A protein surface that mixes greasy side chains with charged ones poses a chemical problem: a binder has to cover the hydrophobic groups without stranding the charges away from water or a polar partner. The site on the bacterial FAD assembly factor SdhE was such a surface, with methionine, leucine, valine and phenylalanine lying among acidic residues and arginines.

The target sequence was: MSNLDSKAKLRWACRRGMLELDVLLRPFVDEAYDALTDNDKAIFQRLLTADDPDLFAWFMGHEKCEDAELDYMVKTILNRVRV

The starting design, an 81-residue minibinder, was: SALARLRQIVADMRRAAMQVFRDAGVKDPASLRPYDDPNDPNGVIVKDRNGRVLPMSERDQARLRAAKREFQRRFDALLAQ

Folding the sequences together gives this model.
């Protein structure tokens, strides 16, 4: 299935080497991504095309993402950070 | 909150790495990022904004490894709560 091939590429895209991003992105891909709707999967894939500094600023709350779909996905990922 | 704690742990690690870059005399420390070394689980490699790997002195490498280890320790402690 193309989804399995796409997930393998997504796992590589999430392995950015930056510890602060990887701790958020990798568990999301491993644990939550498959249950997303096709639309949310597409939004997540688009989020991964953003540069590391932008992703970092959005996840840390230093800047608000002006793209409503990406902002929604950032919040979705952050809501999985337990406790 | 847990999110606030995570953000602080991340900020502290990035601050420690930034100080290493400043102390090393790098012209634009903010353009550098510390990355995991794919060949050494305790290692750190430094890349500029173009993805080019910059060599770091042994002393600077030791400081970066210490920052990475402290980040991992605090993150593991947060998850154990």
């Amino acid at each position: 299935m193309s989804n399995l091939d796409s997930k393998a590429k997504l796992r590589w895209a999430c392995r950015r080497g930056m510890l602060e991003l990887d701790v958020l992105l990798r568990p999301f891909v491993d644990e939550a991504y498959d249950a997303l709707t096709d639309n949310d999967k597409a939004i997540f894939q688009r989020l991964l095309t953003a540069d590391d500094p932008d992703l970092f600023a959005w996840f840390m709350g230093h800047e608000k993402c002006e793209d409503a779909e990406l902002d929604y996905m950032v919040k979705t990922i952050l809501n999985r950070v337990r406790v | 909150s847990a999110l606030a704690r995570l953000r602080q742990i991340v900020a502290d690690m990035r601050r420690a790495a930034m100080q290493v870059f400043r102390d090393a005399g790098v012209k634009d420390p903010a353009s550098l990022r510390p990355y995991d070394d794919p060949n050494d689980p305790n290692g750190v490699i430094v890349k500029d904004r173009n993805g080019r790997v910059l060599p770091m002195s042994e002393r600077d490498q030791a400081r970066l490894r210490a920052a990475k280890r402290e980040f991992q320790r605090r993150f593991d402690a947060l998850l154990a709560q």

All structures and binding effects described here were computed, not measured. The binder met the target with its first helix, its first strand and its second helix. Each mutant was built on the best design so far, called the current lead, and compared with it.

Computed for Arg14Leu: weaker binding to the target. Arg14, on the binder's first helix, had rested against target Glu20 and Phe56 and formed a salt bridge with the glutamate. Leucine kept some hydrocarbon but gave up both reach and charge, either of which may have mattered. The mutant could not be placed reliably on the target, so its new contacts were unknown.

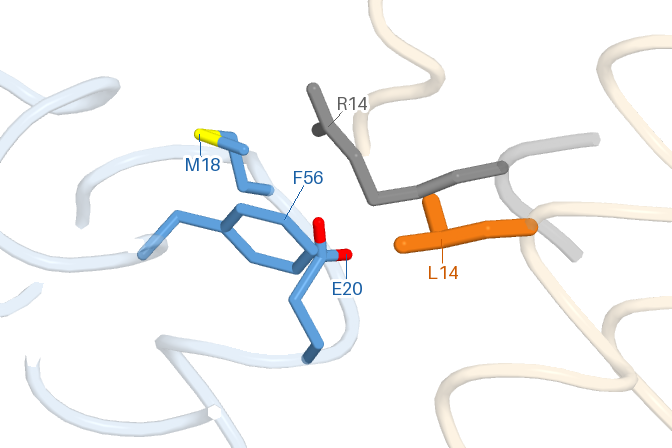
Arg14Leu is shown with the old side chain in gray, the new one in orange, and target Met18, Glu20 and Phe56 in blue. The close-ups each come from a single predicted structure, whose polar contacts are dashed; the text follows the consensus of the predictions, so the two can differ.

Status of Ala2Leu + Arg33Glu: predicted affinity diminished versus the current lead. Binder Ala2 had only grazed target Arg82, while Arg33, on the strand, had lain against target Met18. The pair added bulk at one site and reversed a charge at the other. No dependable complex emerged, and neither replacement could be blamed alone.

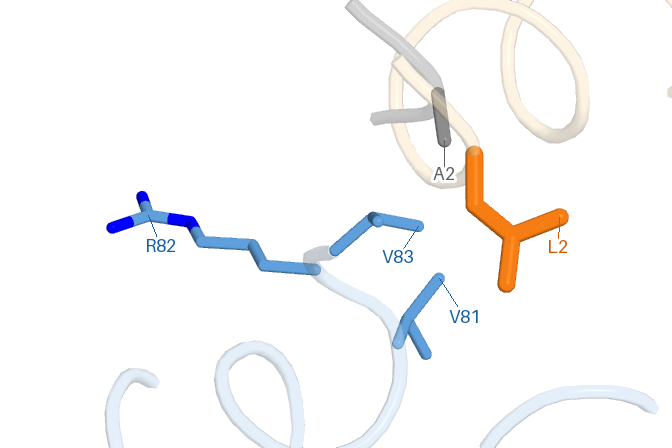
Ala2Leu is shown with target Val81, Arg82 and Val83.

Val10Asn: a worse binder, by prediction. Val10, on the first helix, had nestled against target Glu20, Phe56 and Met60. Asparagine is similar in size, but its amide needs hydrogen bonds that phenylalanine and methionine are poorly equipped to supply. That mismatch was a plausible cause, although the mutant's placement was uncertain.

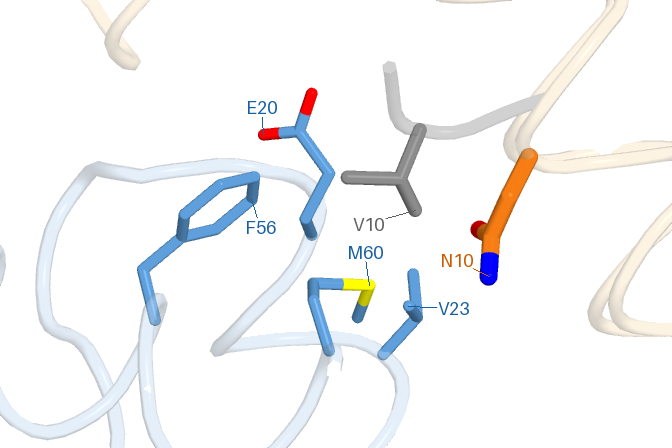
Val10Asn is shown with target Glu20, Val23, Phe56 and Met60.

With Arg14Ile, the design likely ranked below the current lead as a binder. Isoleucine branches close to the backbone and is uncharged, so it probably could not reproduce the way arginine stretched along target Glu20 and Phe56. There was no trustworthy arrangement of the complex to check this against.

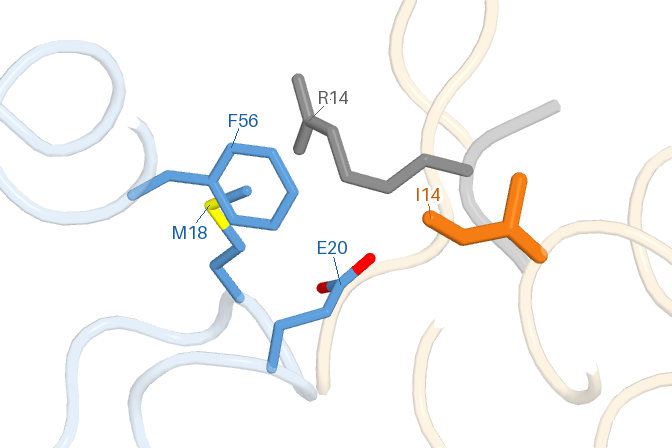
Arg14Ile is shown with target Met18, Glu20 and Phe56.

Computed for Asp36Tyr: weaker binding to SdhE. Binder Asp36, on the strand, had shared a backbone hydrogen bond with target Gly17 and touched Leu19, while sitting near the like charge of target Asp22. Removing that repulsion might have seemed attractive, but the mutant had no well-defined binding mode. A large ring may have fitted poorly where the backbones came so close.

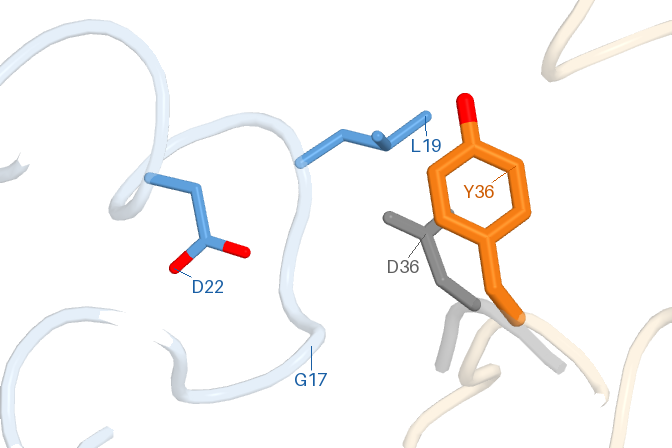
Asp36Tyr is shown overlaid on the earlier design's pose, with target Gly17, Leu19 and Asp22.

Status of Lys68Leu + Phe71Val: modelled affinity fell relative to the current lead. On the binder's second helix, Lys68 had touched target Leu19, and Phe71 had covered both Leu19 and Val23. Shrinking the ring to valine may have uncovered this hydrophobic patch, but the complex was unresolved and the lysine had changed too.

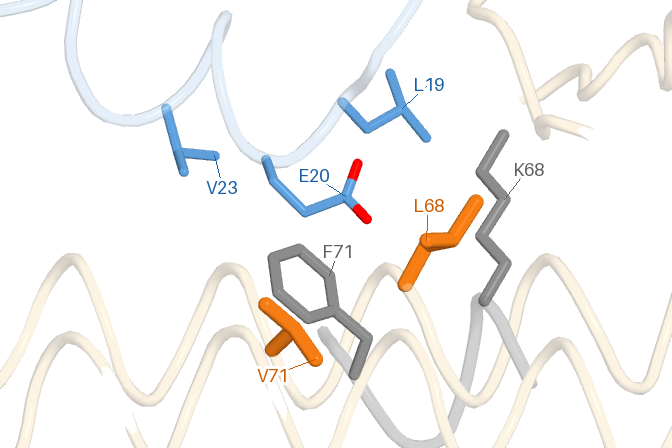
Lys68Leu + Phe71Val is shown with target Leu19, Glu20 and Val23.

Arg14Glu: expected to be a worse binder. The replacement put a shorter, negative side chain where arginine had met target Glu20 and Phe56. Repulsion between the glutamates could have added to the cost of losing arginine, though no reliable structure showed it.

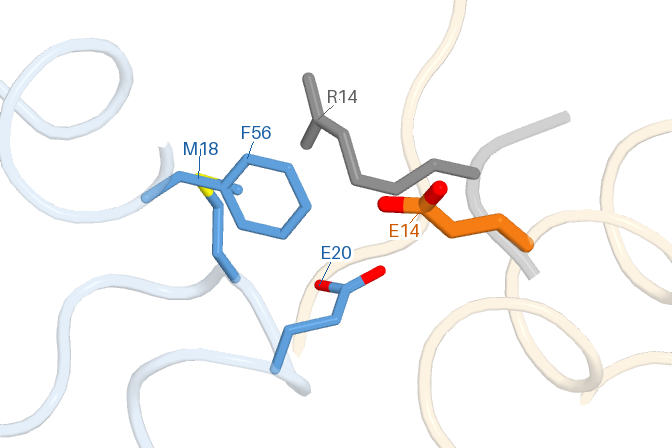
Arg14Glu is shown with target Met18, Glu20 and Phe56.

With Arg14Met, the design ranked below the current lead in predicted binding. Methionine approximates arginine's long, flexible stem without its charged tip, yet it too left the binder's position on the target uncertain. A greasy chain near target Phe56 was apparently not enough, and the starting design remained the current lead.

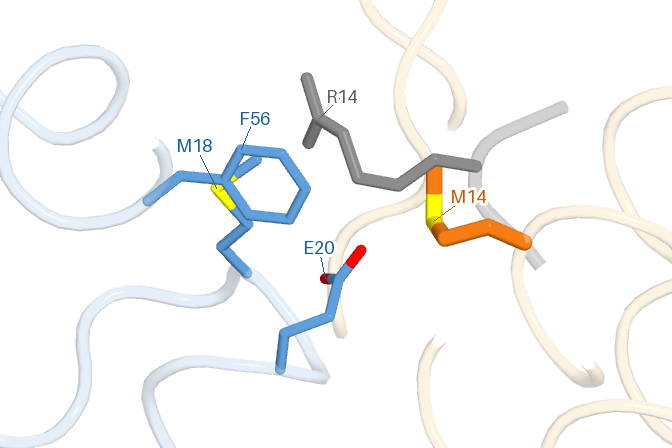
Arg14Met is shown with target Met18, Glu20 and Phe56.

Computed for Met13His + Arg33Phe: tighter binding to the target. On the first helix, Met13 had merely leaned on target Glu20, whereas His13 hydrogen-bonded to it. On the strand, Phe33 kept the contact with target Met18 and extended to Pro53 and Phe56, a nonpolar cluster well suited to an aromatic ring. Binder Tyr35 also settled against target Asp52, while binder Arg14 lost its packing and salt bridge with Glu20.

Glu20 had thus exchanged one polar partner for another as more hydrophobic surface was covered. Either change could have produced the gain, and both replacements were carried forward in the new lead.

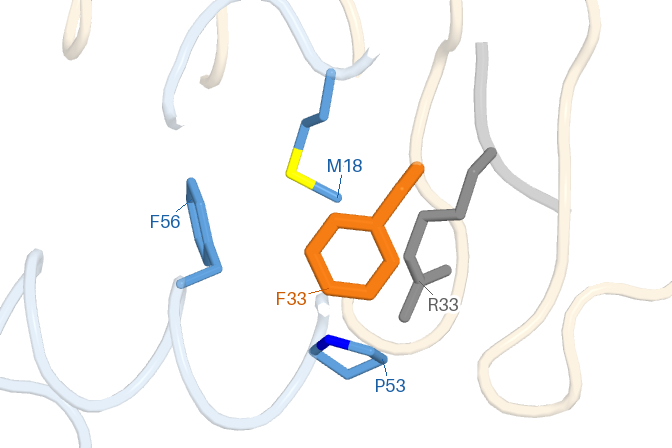
Arg33Phe is shown with target Met18, Pro53 and Phe56.

Status of Tyr35Ile: predicted affinity dropped below that of the current lead. Tyr35, on the strand, had spread over target loop residues Arg16, Gly17 and Met18, and had both touched and hydrogen-bonded to target Asp52. Isoleucine reached only Gly17, and binder Arg14 and Phe33 both lost contact with target Phe56. Tyrosine's broad ring and polar tip seemed to suit this spot and to steady the packing nearby.

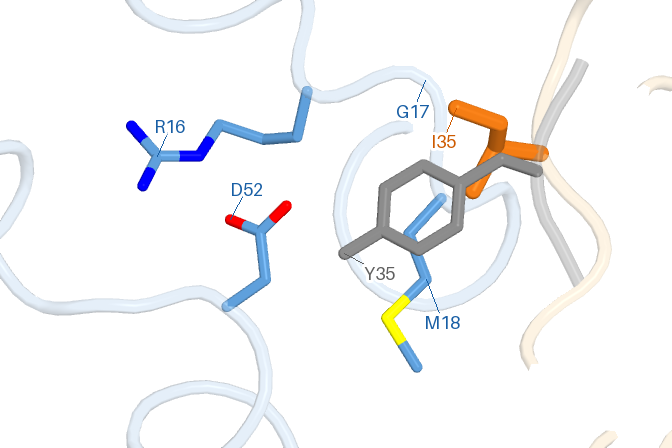
Tyr35Ile is shown with target Arg16, Gly17, Met18 and Asp52.

Phe71Tyr: essentially no change in predicted binding. The new ring on the second helix still met target Leu19 but no longer Val23, while binder Asp36 gained a contact with Leu19. The added hydroxyl found no hydrogen-bond partner on the target, and the packing shifts may have cancelled out. The current lead kept Phe71.

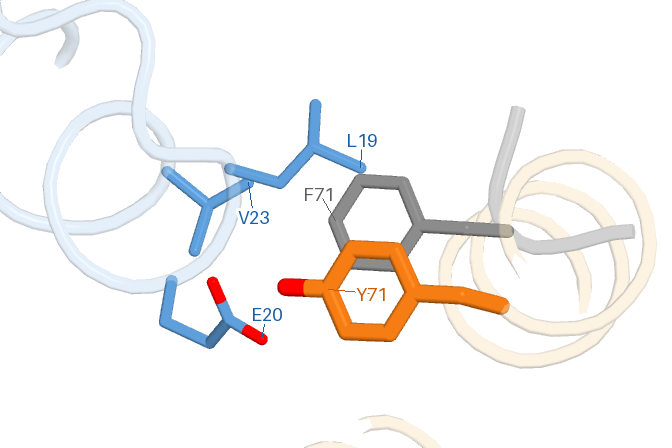
Phe71Tyr is shown with target Leu19, Glu20 and Val23.

With Ser1Asn + Leu6Ala, the design likely fell below the current lead as a binder. Binder position 1 made no lasting contact as either serine or asparagine. Leu6, on the first helix, had only brushed target Val23, and alanine lost even that. So small a change in contacts did not readily explain the result.

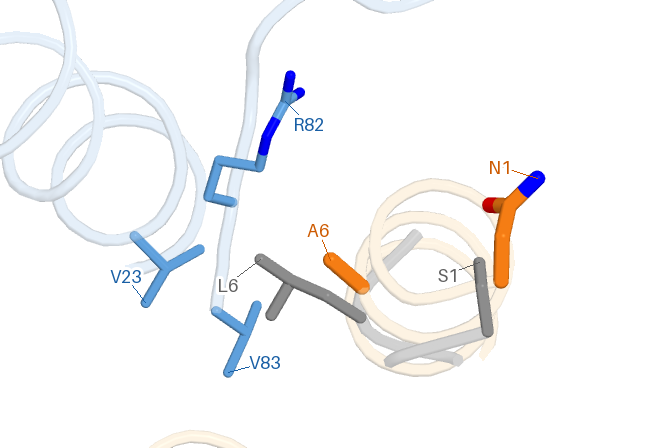
Ser1Asn + Leu6Ala is shown with target Val23, Arg82 and Val83.

Computed for Phe75Tyr: tighter binding to SdhE. This second-helix residue lay against target Val23 both before and after, and no new hydrogen bond to the target appeared, so the contacts left the gain unexplained. A hydroxyl can make a partly exposed ring more comfortable in water, but here that was only a possibility. Tyr75 joined the current lead.

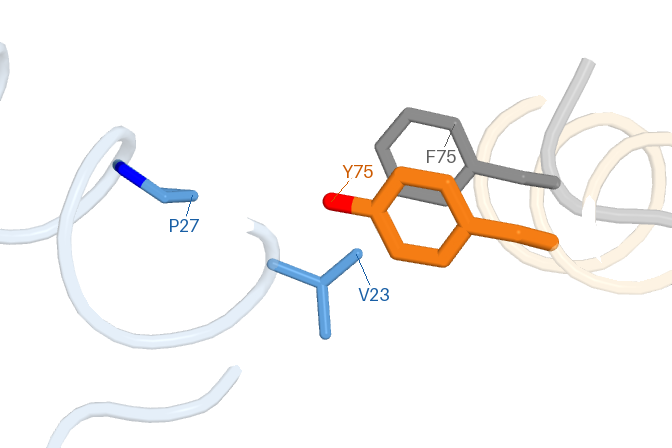
Phe75Tyr is shown with target Val23 and Pro27.

Status of Arg14Met, now in the presence of His13, Phe33 and Tyr75: computed affinity diminished versus the current lead. Arginine had been touching only target Phe56. Methionine touched both Phe56 and Glu20, but binder Phe33 lost its own contact with Phe56. Because the salt bridge was already absent, that bond could not be the whole reason arginine was preferred. Its shape, or its positive charge near an acidic surface, may have helped in its own right.

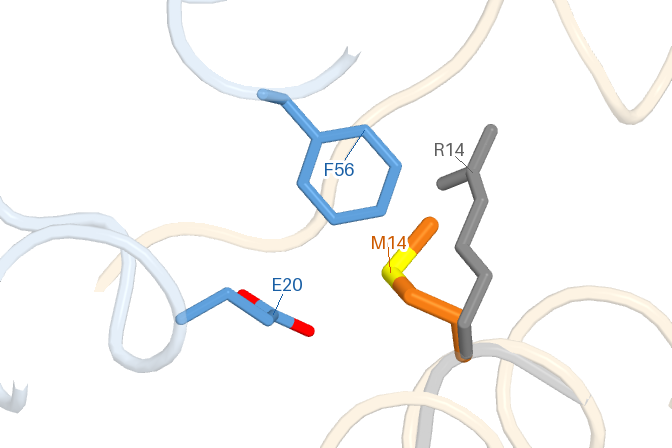
Arg14Met is shown with target Glu20 and Phe56.

His13Met + Asp36Arg: a worse binder, as modelled. Methionine gave up the hydrogen bond to target Glu20 for simple packing. Arg36 kept the backbone bond to target Gly17 and formed a salt bridge with Asp22, but came near target Arg15, trading one like-charge neighbour for another.

Elsewhere, binder Pro34 gained packing and a backbone hydrogen bond with target Leu19. However, binder Ala2 left target Val83, binder Tyr35 left target Arg16, and binder Arg7 lost its hydrogen bond to the backbone of target Phe59. The losses apparently outweighed the gains, though each replacement's share was unknown.

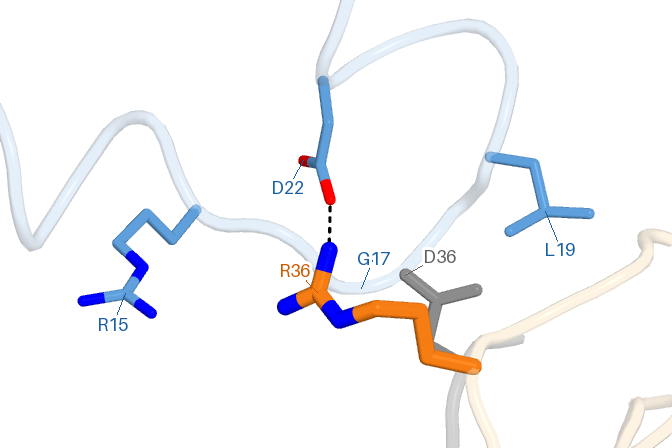
Asp36Arg is shown with target Arg15, Gly17, Leu19 and Asp22.

With Val10Leu, the design ranked far above the current lead in predicted binding. Leucine kept the contacts with target Glu20 and Met60 and also reached Val23. The gain came even though binder Arg7 lost its bond to the target's Phe59 backbone and binder Lys68 parted from target Leu19. The longer side chain probably filled hydrophobic space that valine had left open, a reading consistent with the poor showing of small, polar asparagine. This mutant became the current lead.

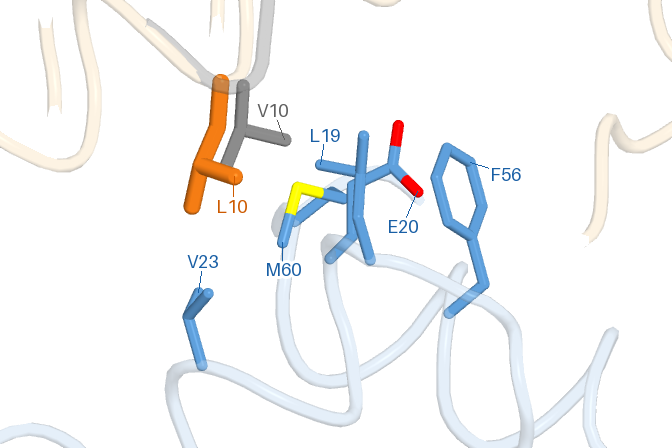
Val10Leu is shown with target Leu19, Glu20, Val23, Phe56 and Met60.

Computed for Arg49Phe: weaker binding to the target. From a binder loop, Arg49 had rested on target Pro53 and formed a salt bridge with Asp54. Phenylalanine preserved the proline contact but could not pair with the acid, which was the likely cost. The return of binder Arg7's bond to the target's Phe59 backbone did not make up for it.

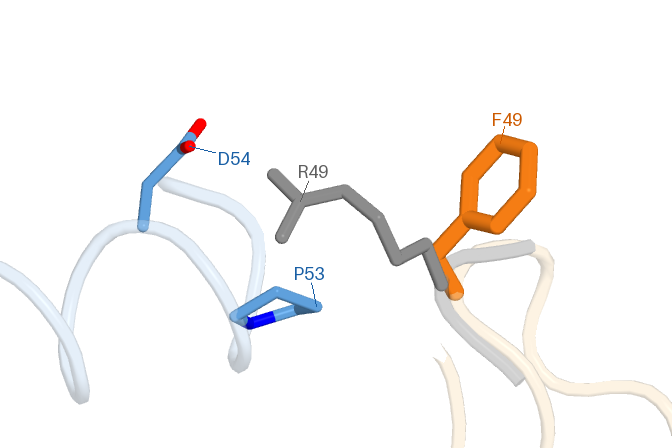
Arg49Phe is shown with target Pro53 and Asp54.

Status of Phe33Ser + Arg49Lys: expected affinity declined from that of the current lead. Where Phe33 had spanned target Met18, Pro53 and Phe56, serine scarcely reached Met18. Lys49 kept a positive charge but held on to neither Pro53 nor Asp54 of the target. Binder Arg7 gained contacts with target Phe59 and Met60, while binder Leu3 lost target Val81. Both replacements stripped contacts from around Pro53, so either could have been responsible.

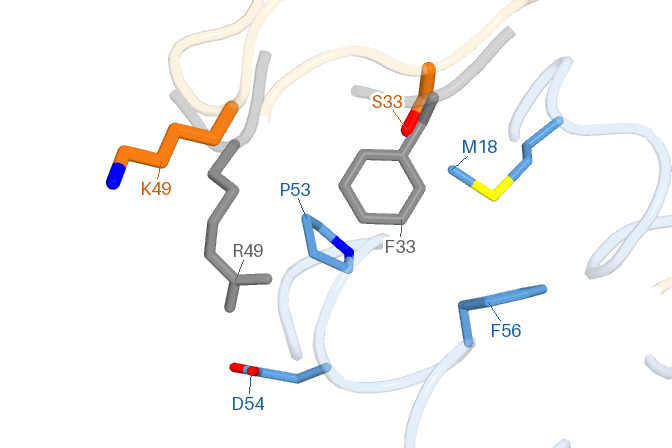
Phe33Ser + Arg49Lys is shown with target Met18, Pro53, Asp54 and Phe56.

Leu78Asp: predicted to be a worse binder. The binder's Leu78, late in its second helix, had lain against target Val83. Aspartate instead formed a salt bridge with target Arg82, binder Arg5 came close to that same positive charge, and binder Leu6 picked up target Val81. A salt bridge that competes with water may have been poor payment for lost hydrophobic packing and a new repulsion, and the leucine stayed.

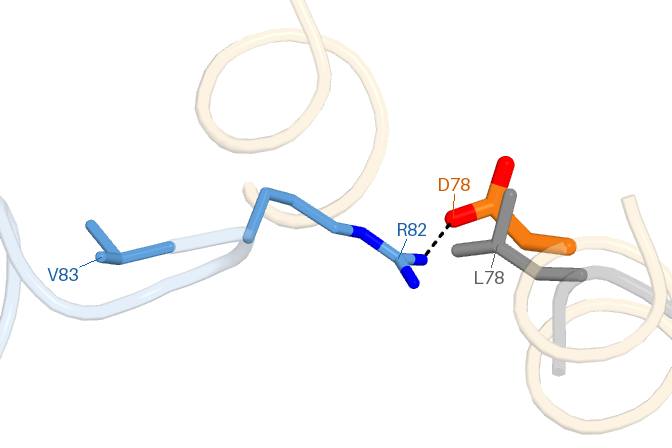
Leu78Asp is shown with target Arg82 and Val83.

The best design overall carried Val10Leu + Met13His + Arg33Phe + Phe75Tyr. It ranked far above the starting design in predicted binding, and its interface was modelled with confidence.

Its sequence was: SALARLRQILADHRRAAMQVFRDAGVKDPASLFPYDDPNDPNGVIVKDRNGRVLPMSERDQARLRAAKREFQRRYDALLAQ

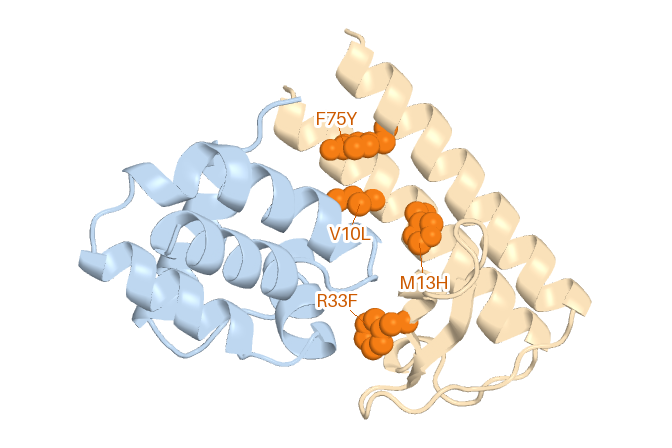
The whole final complex is shown with the target in pale blue, the binder in pale orange, and the side chains that differ from the start as orange spheres.

Taken together, the predictions favored a binder that covered the target's hydrophobic patches with sufficiently large side chains. Leucine at binder position 10, reaching target Val23 and Met60, gave the largest gain. Aromatic rings suited binder position 33, over target Met18, Pro53 and Phe56, and positions 71 and 75, around target Leu19 and Val23. Tyrosine was preferred to phenylalanine at 75 but made little difference at 71. At the edge, binder Leu78 covered target Val83 together with Ala2 and Leu79.

For the target's acids, the predictions favored partners that could both pack and bond: binder His13 for Glu20 (a gain seen only together with Phe33), Tyr35 for Asp52 and Arg49 for Asp54. They also favored keeping binder Arg14 beside target Phe56, with or without its salt bridge, and binder Asp36 where the strand bonded to target Gly17. They disfavored a small polar residue at position 10, the loss of the interface's aromatic rings, and hydrophobic substitutes for Arg14 or Arg49. A new salt bridge did not improve predicted binding when existing packing or hydrogen bonds were lost along the way.